Antibody Fv design against a TPR domain protein from Onchocercidae

The target was a TPR_REGION domain-containing protein from Onchocercidae, a family of filarial nematodes, and the sequence may cover just one domain of it. The site lay mostly on helices and mixed hydrophobic side chains with asparagines and basic residues.

Target sequence: MEWRNELDLYESGLQVCPNNAKIHYNIAKIMADNGDINRATVNYINALRLNPTYENAMNNLANIYLKYDRNIEAEQLLRKAIKIRPSFAAAWMNLGLAQLAQKRYKVNI

Starting antibody Fv: VH: QVQLVQSGAEVKKPGASVKVSCKASGYTFTDSSLHWVRQAPGQGLEWMGETIEAVDLITYNEKFKGKATMTRDTSTSTAYMELSSLRSEDTAVYYCTIQQSVAGGFEYWGQGTLVTVSS VL: DIVMTQTPLSLSVTPGQPASISCRSSQSLDDGGGSSYLEWYLQKPGQSPKLLIYKVSNRFSGVPDRFSGSGSGTDFTLKISRVEAEDVGVYYCFQRSVLPRTFGQGTKLEIK

Predicted structure:
Amino acid sequence: MEWRNELDLYESGLQVCPNNAKIHYNIAKIMADNGDINRATVNYINALRLNPTYENAMNNLANIYLKYDRNIEAEQLLRKAIKIRPSFAAAWMNLGLAQLAQKRYKVNI
Amino acid sequence: QVQLVQSGAEVKKPGASVKVSCKASGYTFTDSSLHWVRQAPGQGLEWMGETIEAVDLITYNEKFKGKATMTRDTSTSTAYMELSSLRSEDTAVYYCTIQQSVAGGFEYWGQGTLVTVSS
Amino acid sequence: DIVMTQTPLSLSVTPGQPASISCRSSQSLDDGGGSSYLEWYLQKPGQSPKLLIYKVSNRFSGVPDRFSGSGSGTDFTLKISRVEAEDVGVYYCFQRSVLPRTFGQGTKLEIK
């Protein structure tokens, strides 16, 4: 499975450059794609600690939050991502999903 | 240099709420996170959650979601944790602690705040 | 949740003798390249916990070199080469590779 080889490469980069936000982002993406959401979340958080304006990490973490019905947290991250890059189409789409999910919750009471 | 000073001990009745404060000083790093850890009498340590300072992101241990509410006041460099609907099982020492870097651990700890819940 | 299991739970050591504490995680802490966010803390009687070791084997500033950490995957060890009276307290392992972050149950070290 080629994602294991890719993961080994990013981990090797962390040993050389432990403060590289992009490496954490790439690890998180691989972990999320393979279903390890709790480890993916840790790595997206670490990416954001190292680069507080990393809009791609914000969007991808928000997408995890949407999957687990954490729509308020997702919206907060997505609004930050859009403020950094207003042309971020995926973040706008995901913001719409978060807002729609919140409206559906209110309607179902 | 970095100091965390917590609010004093509290005694509460079941059903009440309590708000513990943690005032930080000497705090200058953008990649730090502030964590809350509890220790029931005679028991071990238990991680409750964290605030990622640079993005104001809060992550709770699901065990404490709904029980604990973490907030902060950046103008006073003070973090807060509010515990609601207190029960006797919430009696514990509550610590705040800071992780200054992704690679490092919890380098600085508050002195702890004892919250006692009794009738 | 990842369960961190420490053995032994209690340890009584003659001063000057070595001590070894094991910490086993219910899942691997590795990210595929051997990087594990595994830490060791000492809580001396009446005090807040203090960091000893981070990322498995790195001593925190000011920690004596008689403390060493090792391990990978699911098995981690803290060693004290020669126990001193000041080493008394409860030792905790802690993982922050996987949410929620979890401590071991603690190992109480006493002097014989």

All structures and binding effects here came from computation, not measurement. Numbering runs sequentially along each chain and follows no antibody scheme. Each step was made on the working design, the best one up to that point.

Step 1. Heavy-chain S101->E + light-chain G32->P replaced residues that only grazed target R49 and D8, respectively. Predicted binding improved, and both edits were kept. The glutamate stayed at the edge of target R49, and the proline brushed target L7 and E11. Light-chain L99 gained a backbone hydrogen bond to target N38, while the first light-chain loop lost polar contacts with target R39 and Q15. Proline may have helped by restricting that loop's shape, but the contacts gave no clear explanation.

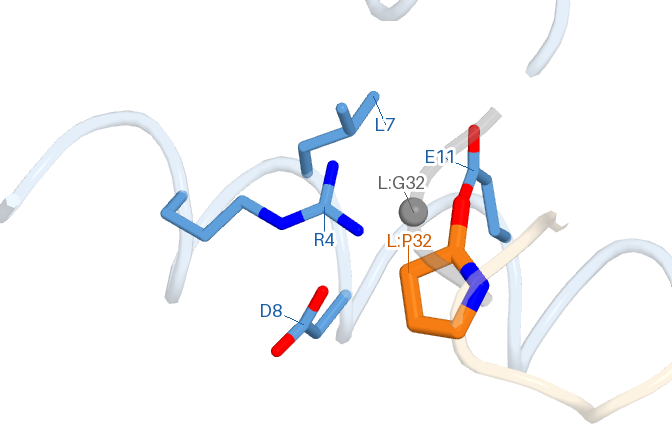
Light-chain G32->P beside target R4, L7, D8 and E11, with the old side chain gray, the new one orange and target residues blue. In every panel, a dashed line is a polar contact in that particular model; the description keeps to bonds found in a majority of the models.

Step 2. Heavy-chain S33->Y + light-chain R101->W replaced a serine hydrogen-bonded to target R49 and an arginine lightly touching target V42. In the working design, the pair greatly loosened predicted binding and was dropped. The tyrosine packed against target R49 and the tryptophan brushed it, while heavy-chain D31 and Q99 lost their backbone hydrogen bonds to it. Two large rings may have crowded this arginine.

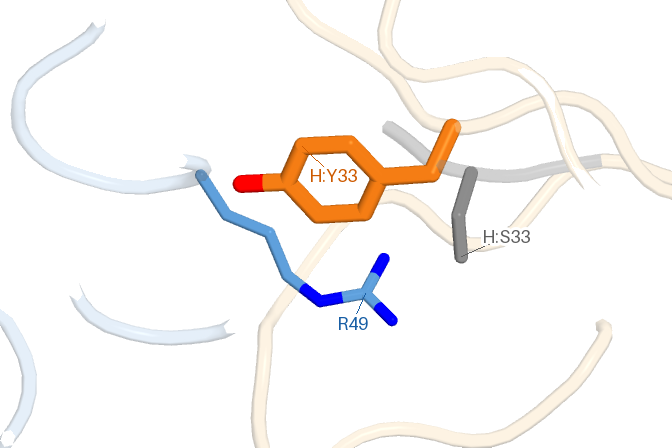
Heavy-chain S33->Y beside target R49.

Step 3. Heavy-chain D31->T + L57->A + I58->L altered three positions. D31 had bonded to target R49 through its backbone, L57 had rested against target I45 and Y65, and I58 had grazed target R70. Predicted affinity went down sharply, and the edits were discarded. No reliable pose emerged, so new contacts could not be assigned. Losing leucine's hydrophobic reach was one possible cause.

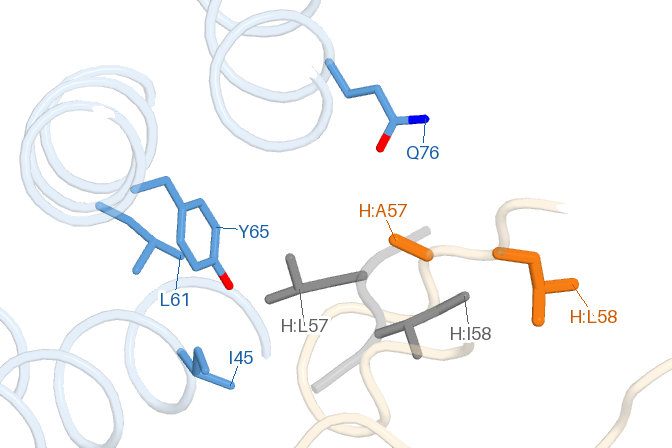
Heavy-chain L57->A + I58->L with target I45, L61, Y65 and Q76.

Step 4. Heavy-chain L57->V + Q100->Y changed the same leucine and a glutamine at the fringe of target R49. Computed binding was much reduced, and the working design stood. Again the complex could not be placed with confidence. Steps 3 and 4 both shortened heavy-chain L57, which suggested that its length mattered, though neither isolated it.

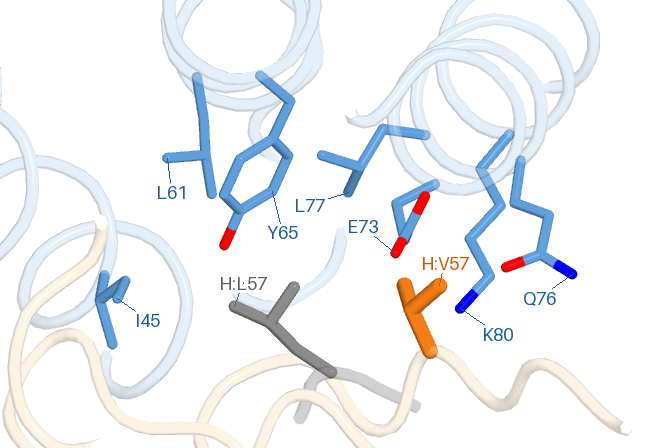
Heavy-chain L57->V with target I45, L61, Y65 and L77.

Step 5. Heavy-chain D31->W + A54->E replaced the aspartate whose backbone bonded to target R49 and an alanine lying against target P52. The pair loosened modelled binding and was not kept. Tryptophan traded the hydrogen bond for packing against target R49 and L50, and the glutamate found no lasting partner. Heavy-chain D56 gained a salt bridge to target K80. The bulky ring, or a charge beside nonpolar target P52, may have outweighed that gain.

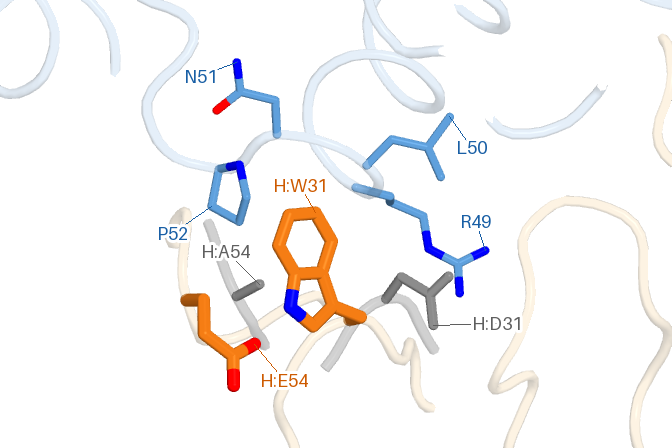
Heavy-chain D31->W + A54->E with target R49, L50, N51 and P52.

Step 6. Heavy-chain A103->D + light-chain G34->L changed two residues with no persistent target contact. Predicted affinity went up, and both edits were carried forward. The aspartate remained unengaged, but the leucine met target I27. Light-chain D31 also recovered its salt bridge to target R39 and hydrogen-bonded to target N43. Covering a hydrophobic side chain that glycine could not reach was a plausible source of the gain.

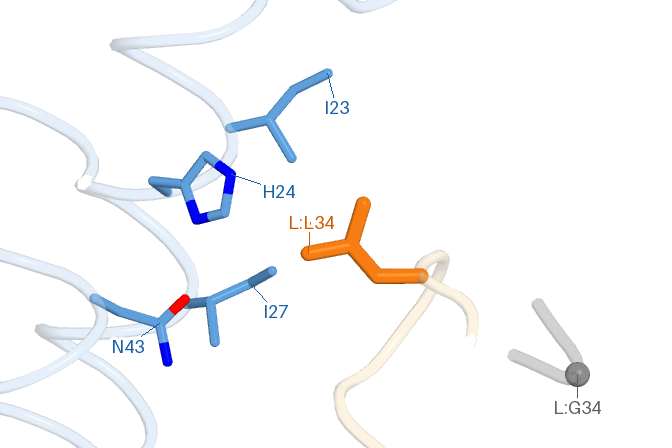
Light-chain G34->L with target I23, H24, I27 and N43, the earlier binder superimposed on the new pose.

Step 7. Light-chain L29->V + R96->K + L99->G came next. L29 and R96 had skimmed target R39 and V42, respectively, while L99 had packed against target N38, T41 and V42. Predicted binding was reduced, and the edits were dropped. Valine and lysine kept the faint contacts, but glycine retained only a backbone-to-backbone hydrogen bond with target N38. The missing leucine side chain was the likeliest cost.

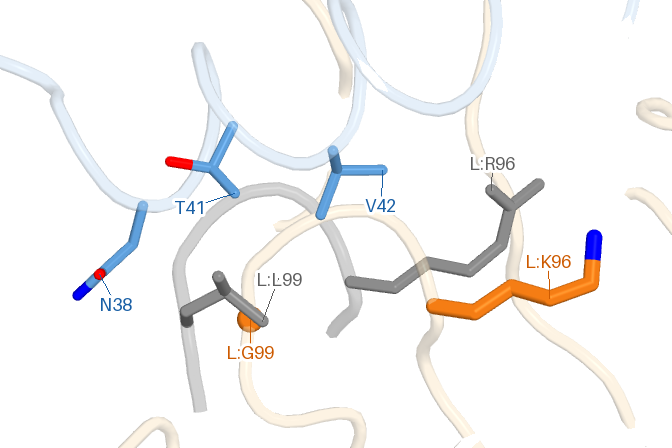
Light-chain L99->G + R96->K with target N38, T41 and V42.

Step 8. Heavy-chain D103->F + light-chain L34->I replaced the unengaged aspartate and the leucine on target I27. Together they loosened computed binding considerably and were discarded. Phenylalanine reached target L14 and P18, and isoleucine still met target I27, but light-chain L99 lost its packing against target N38 and T41. The edits may have shifted the antibody away from a more useful contact.

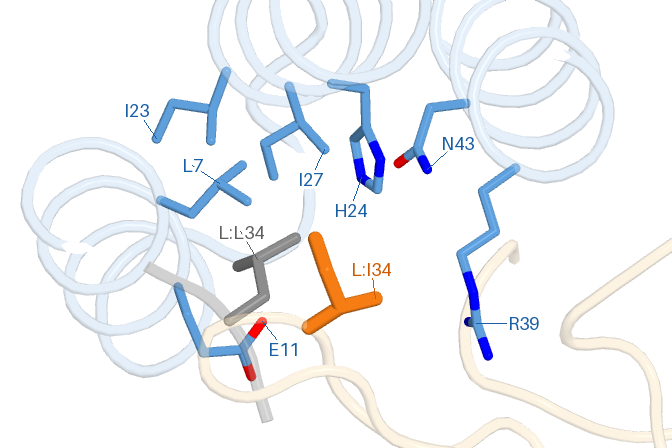
Light-chain L34->I with target I23, H24, I27 and N43.

Step 9. Heavy-chain I52->L + V55->A altered an isoleucine against target I45 and R49 and a valine against target L48 and P52. Expected affinity went down, so neither edit was kept. The leucine contacted target L48 and R49, while the alanine only skimmed target L48, P52 and K80. Alanine was probably too small for this hydrophobic patch, and a new salt bridge from heavy-chain E62 to target R70 did not compensate.

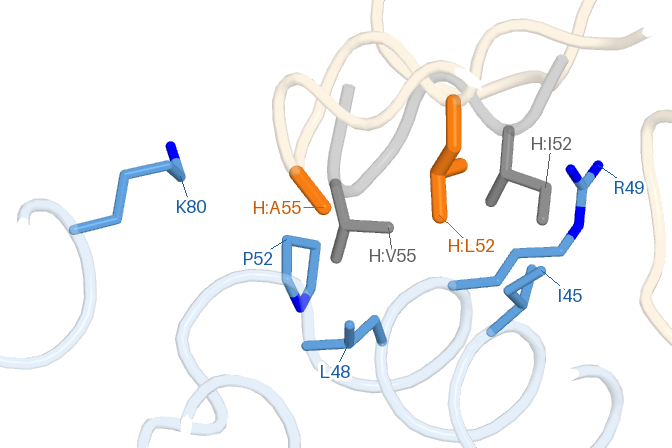
Heavy-chain I52->L + V55->A with target I45, L48, R49, P52 and K80.

Step 10. Heavy-chain S32->T + L57->P changed a serine grazing target R49 and a leucine by now only loosely touching target I45, L61, Y65 and L77. Modelled binding was reduced, and the working design stood. Threonine behaved like serine, and proline packed against target Y65, E73 and L77. However, heavy-chain I52 and V55 lost their packing against target I45 and P52, respectively, suggesting that proline had distorted their loop.

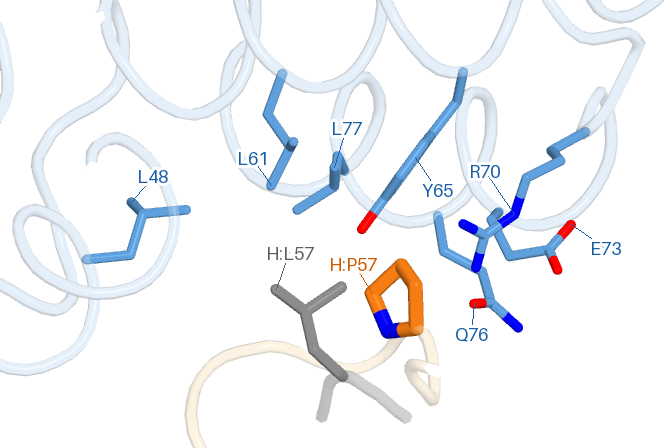
Heavy-chain L57->P with target L61, Y65, E73 and L77.

Step 11. Heavy-chain I52->F + light-chain L34->E replaced the isoleucine against target I45 and R49 and the leucine against target I27. The pair greatly loosened predicted binding and was dropped. Phenylalanine lay against target L48 and R49, and heavy-chain Q99 lost its hydrogen bonds to that arginine. The glutamate left target I27 and merely brushed target H24. Crowding at one position and lost hydrophobic contact at the other could both have contributed.

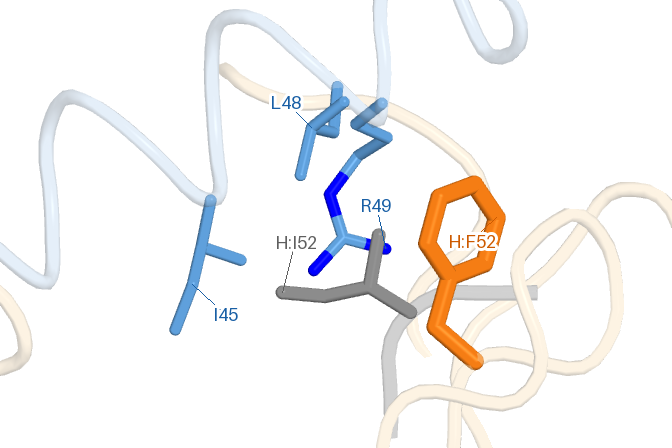
Heavy-chain I52->F with target I45, L48 and R49.

Step 12. Heavy-chain V102->N + light-chain L99->I changed a valine covering target N46, R49 and L50 and the leucine seated on target N38, T41 and V42. Computed affinity went down steeply, and both edits were discarded. Asparagine hydrogen-bonded to target N46 and R49 but left L50, while heavy-chain Q99 lost its bonds to target R49. Isoleucine made only faint contacts and no backbone bonds to target N38. A competing polar group and branching close to the backbone may each have upset a close fit.

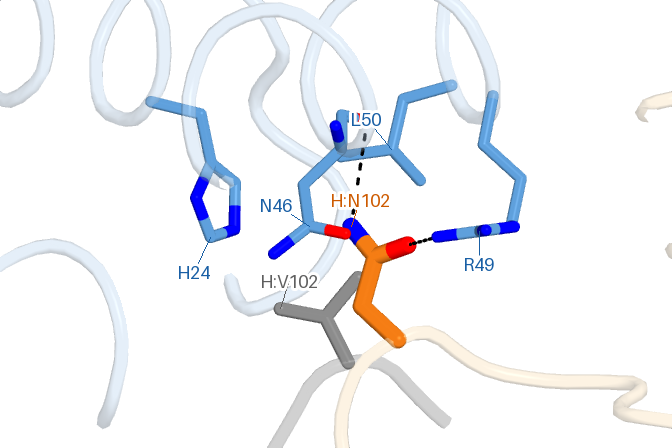
Heavy-chain V102->N with target H24, N46, R49 and L50.

Step 13. Heavy-chain S32->R + light-chain R101->F replaced residues in marginal contact with target R49 and V42, respectively. Predicted binding improved, and both edits entered the working design. The new arginine had no stable target partner, whereas phenylalanine packed against target V42. Heavy-chain E50 formed a salt bridge to target R49, although heavy-chain A54 and V55 came off target P52. Exchanging a positive charge for a hydrophobic ring near this basic surface probably helped.

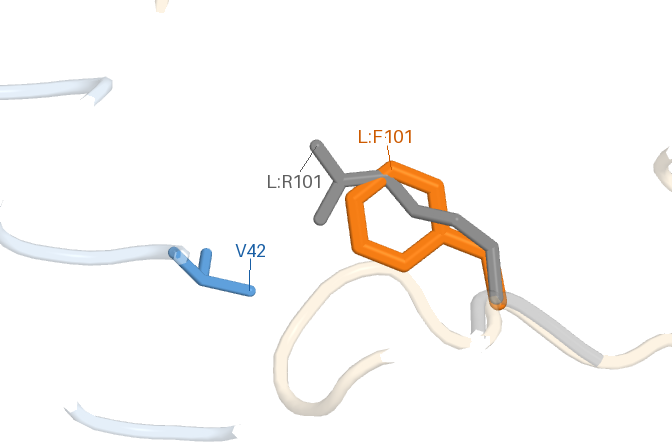
Light-chain R101->F beside target V42.

Step 14. Light-chain L34->I + Y37->L altered a leucine against target I23 and I27 and a tyrosine that both packed against target H24 and hydrogen-bonded to it. The pair loosened modelled binding and was not kept. Isoleucine contacted target H24 and I27, while the new leucine only grazed target N46. Loss of the tyrosine's ring and hydroxyl was a likely cause, though the isoleucine, also present in step 8, may have contributed.

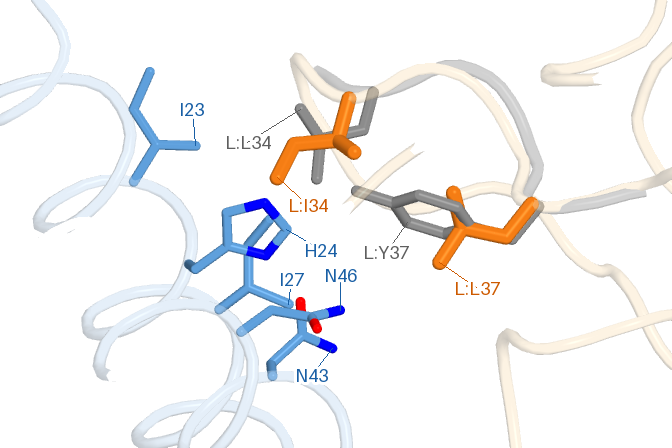
Light-chain L34->I + Y37->L with target I23, H24, I27, N43 and N46.

Step 15. Heavy-chain R32->A + S33->A + V55->I replaced the unpartnered arginine, the serine hydrogen-bonded to target R49, and a valine against target L48 and L77. Predicted affinity went up, and all three edits were kept. Both alanines only brushed target R49, but heavy-chain I52 and Q99 regained packing and a backbone bond there as the heavy-chain E50 salt bridge disappeared. The new isoleucine covered target L48 and P52 and bonded to target K80 through its backbone. Fuller hydrophobic coverage, more room around target R49, or both could explain the gain.

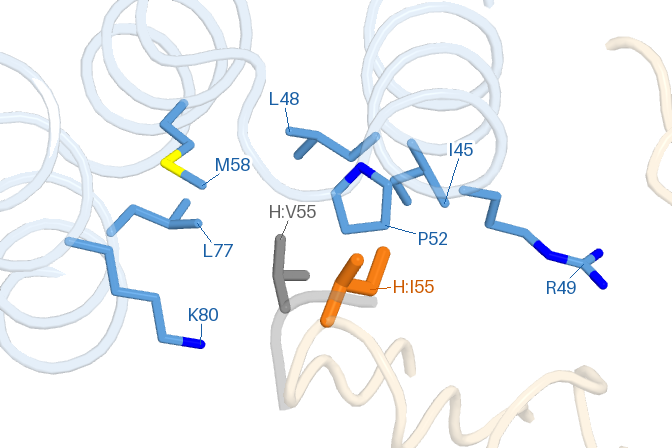
Heavy-chain V55->I with target L48, P52, L77 and K80.

Step 16. Heavy-chain I52->L + light-chain L99->F changed the isoleucine against target R49 and the leucine on target N38, T41 and V42. Predicted binding was essentially unchanged, and the working design stood. The new leucine kept the target R49 contact. Phenylalanine extended the packing to target I45 but gave up the backbone-to-backbone bond with target N38, so gains and losses may have cancelled.

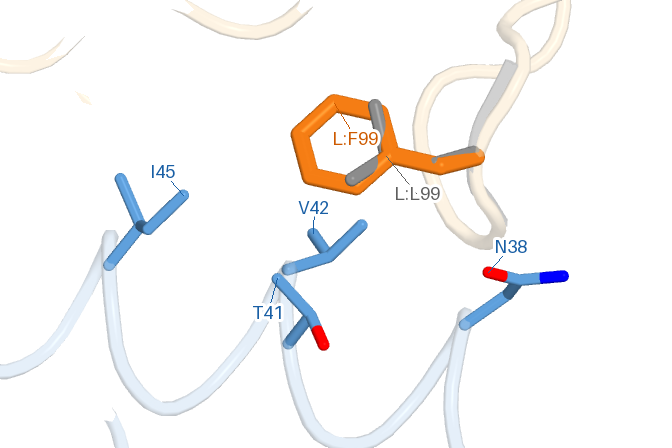
Light-chain L99->F with target N38, T41, V42 and I45.

Step 17. Heavy-chain D31->N + light-chain L34->V replaced an aspartate now only grazing target R49 and the leucine on target I27. The pair roughly preserved computed binding and was not adopted. Asparagine hydrogen-bonded to target R49, and valine still covered target I27. The added bonds may have done little more than replace bonds to water.

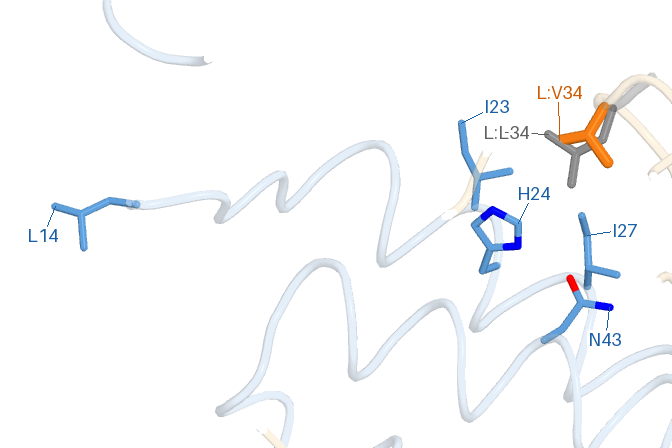
Light-chain L34->V with target L14, I23, H24, I27 and N43.

The best design came from step 15 and was predicted to bind far better than the start. It carried heavy-chain S32->A + S33->A + V55->I + S101->E + A103->D and light-chain G32->P + G34->L + R101->F.

Final antibody Fv: VH: QVQLVQSGAEVKKPGASVKVSCKASGYTFTDAALHWVRQAPGQGLEWMGETIEAIDLITYNEKFKGKATMTRDTSTSTAYMELSSLRSEDTAVYYCTIQQEVDGGFEYWGQGTLVTVSS VL: DIVMTQTPLSLSVTPGQPASISCRSSQSLDDPGLSSYLEWYLQKPGQSPKLLIYKVSNRFSGVPDRFSGSGSGTDFTLKISRVEAEDVGVYYCFQRSVLPFTFGQGTKLEIK

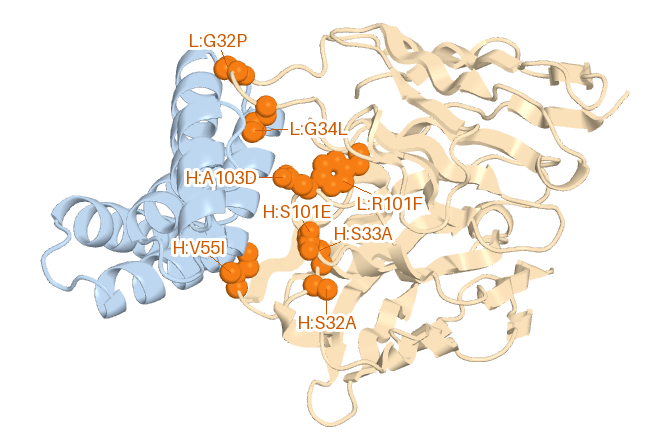
The whole final complex, with the target pale blue, the binder pale orange and side chains that differ from the start as orange spheres.

Every step combined edits, so preferences at single positions remained inferences. On the heavy chain, the predictions favored holding target R49 with hydrogen bonds from Q99 and the Q100 backbone, flanked by medium aliphatic residues at 52 and 102 and small ones at 32 and 33. They also favored isoleucine at heavy-chain 55 over target L48 and P52, and leucine at 57 against target L77. Between these two, heavy-chain D56 paired with target K80.

On the light chain, the predictions favored leucine or valine at 34 and proline at 32 against target I27, tyrosine at 37 against target H24, leucine or phenylalanine at 99 over target N38, T41 and V42, and phenylalanine at 101 against target V42. Light-chain D31 supplied an acidic partner for target R39.

The predictions disfavored combinations that put large rings at heavy-chain 31, 33, 52, 100 or 103, shortened heavy-chain 55 or 57, or placed proline at 57. The same held for polar replacements at heavy-chain 102 or light-chain 34, isoleucine at light-chain 34 or 99, and glycine at light-chain 99. Overall, they favored well-fitted hydrophobic side chains that left the hydrogen bonding around target R49 and N38 intact.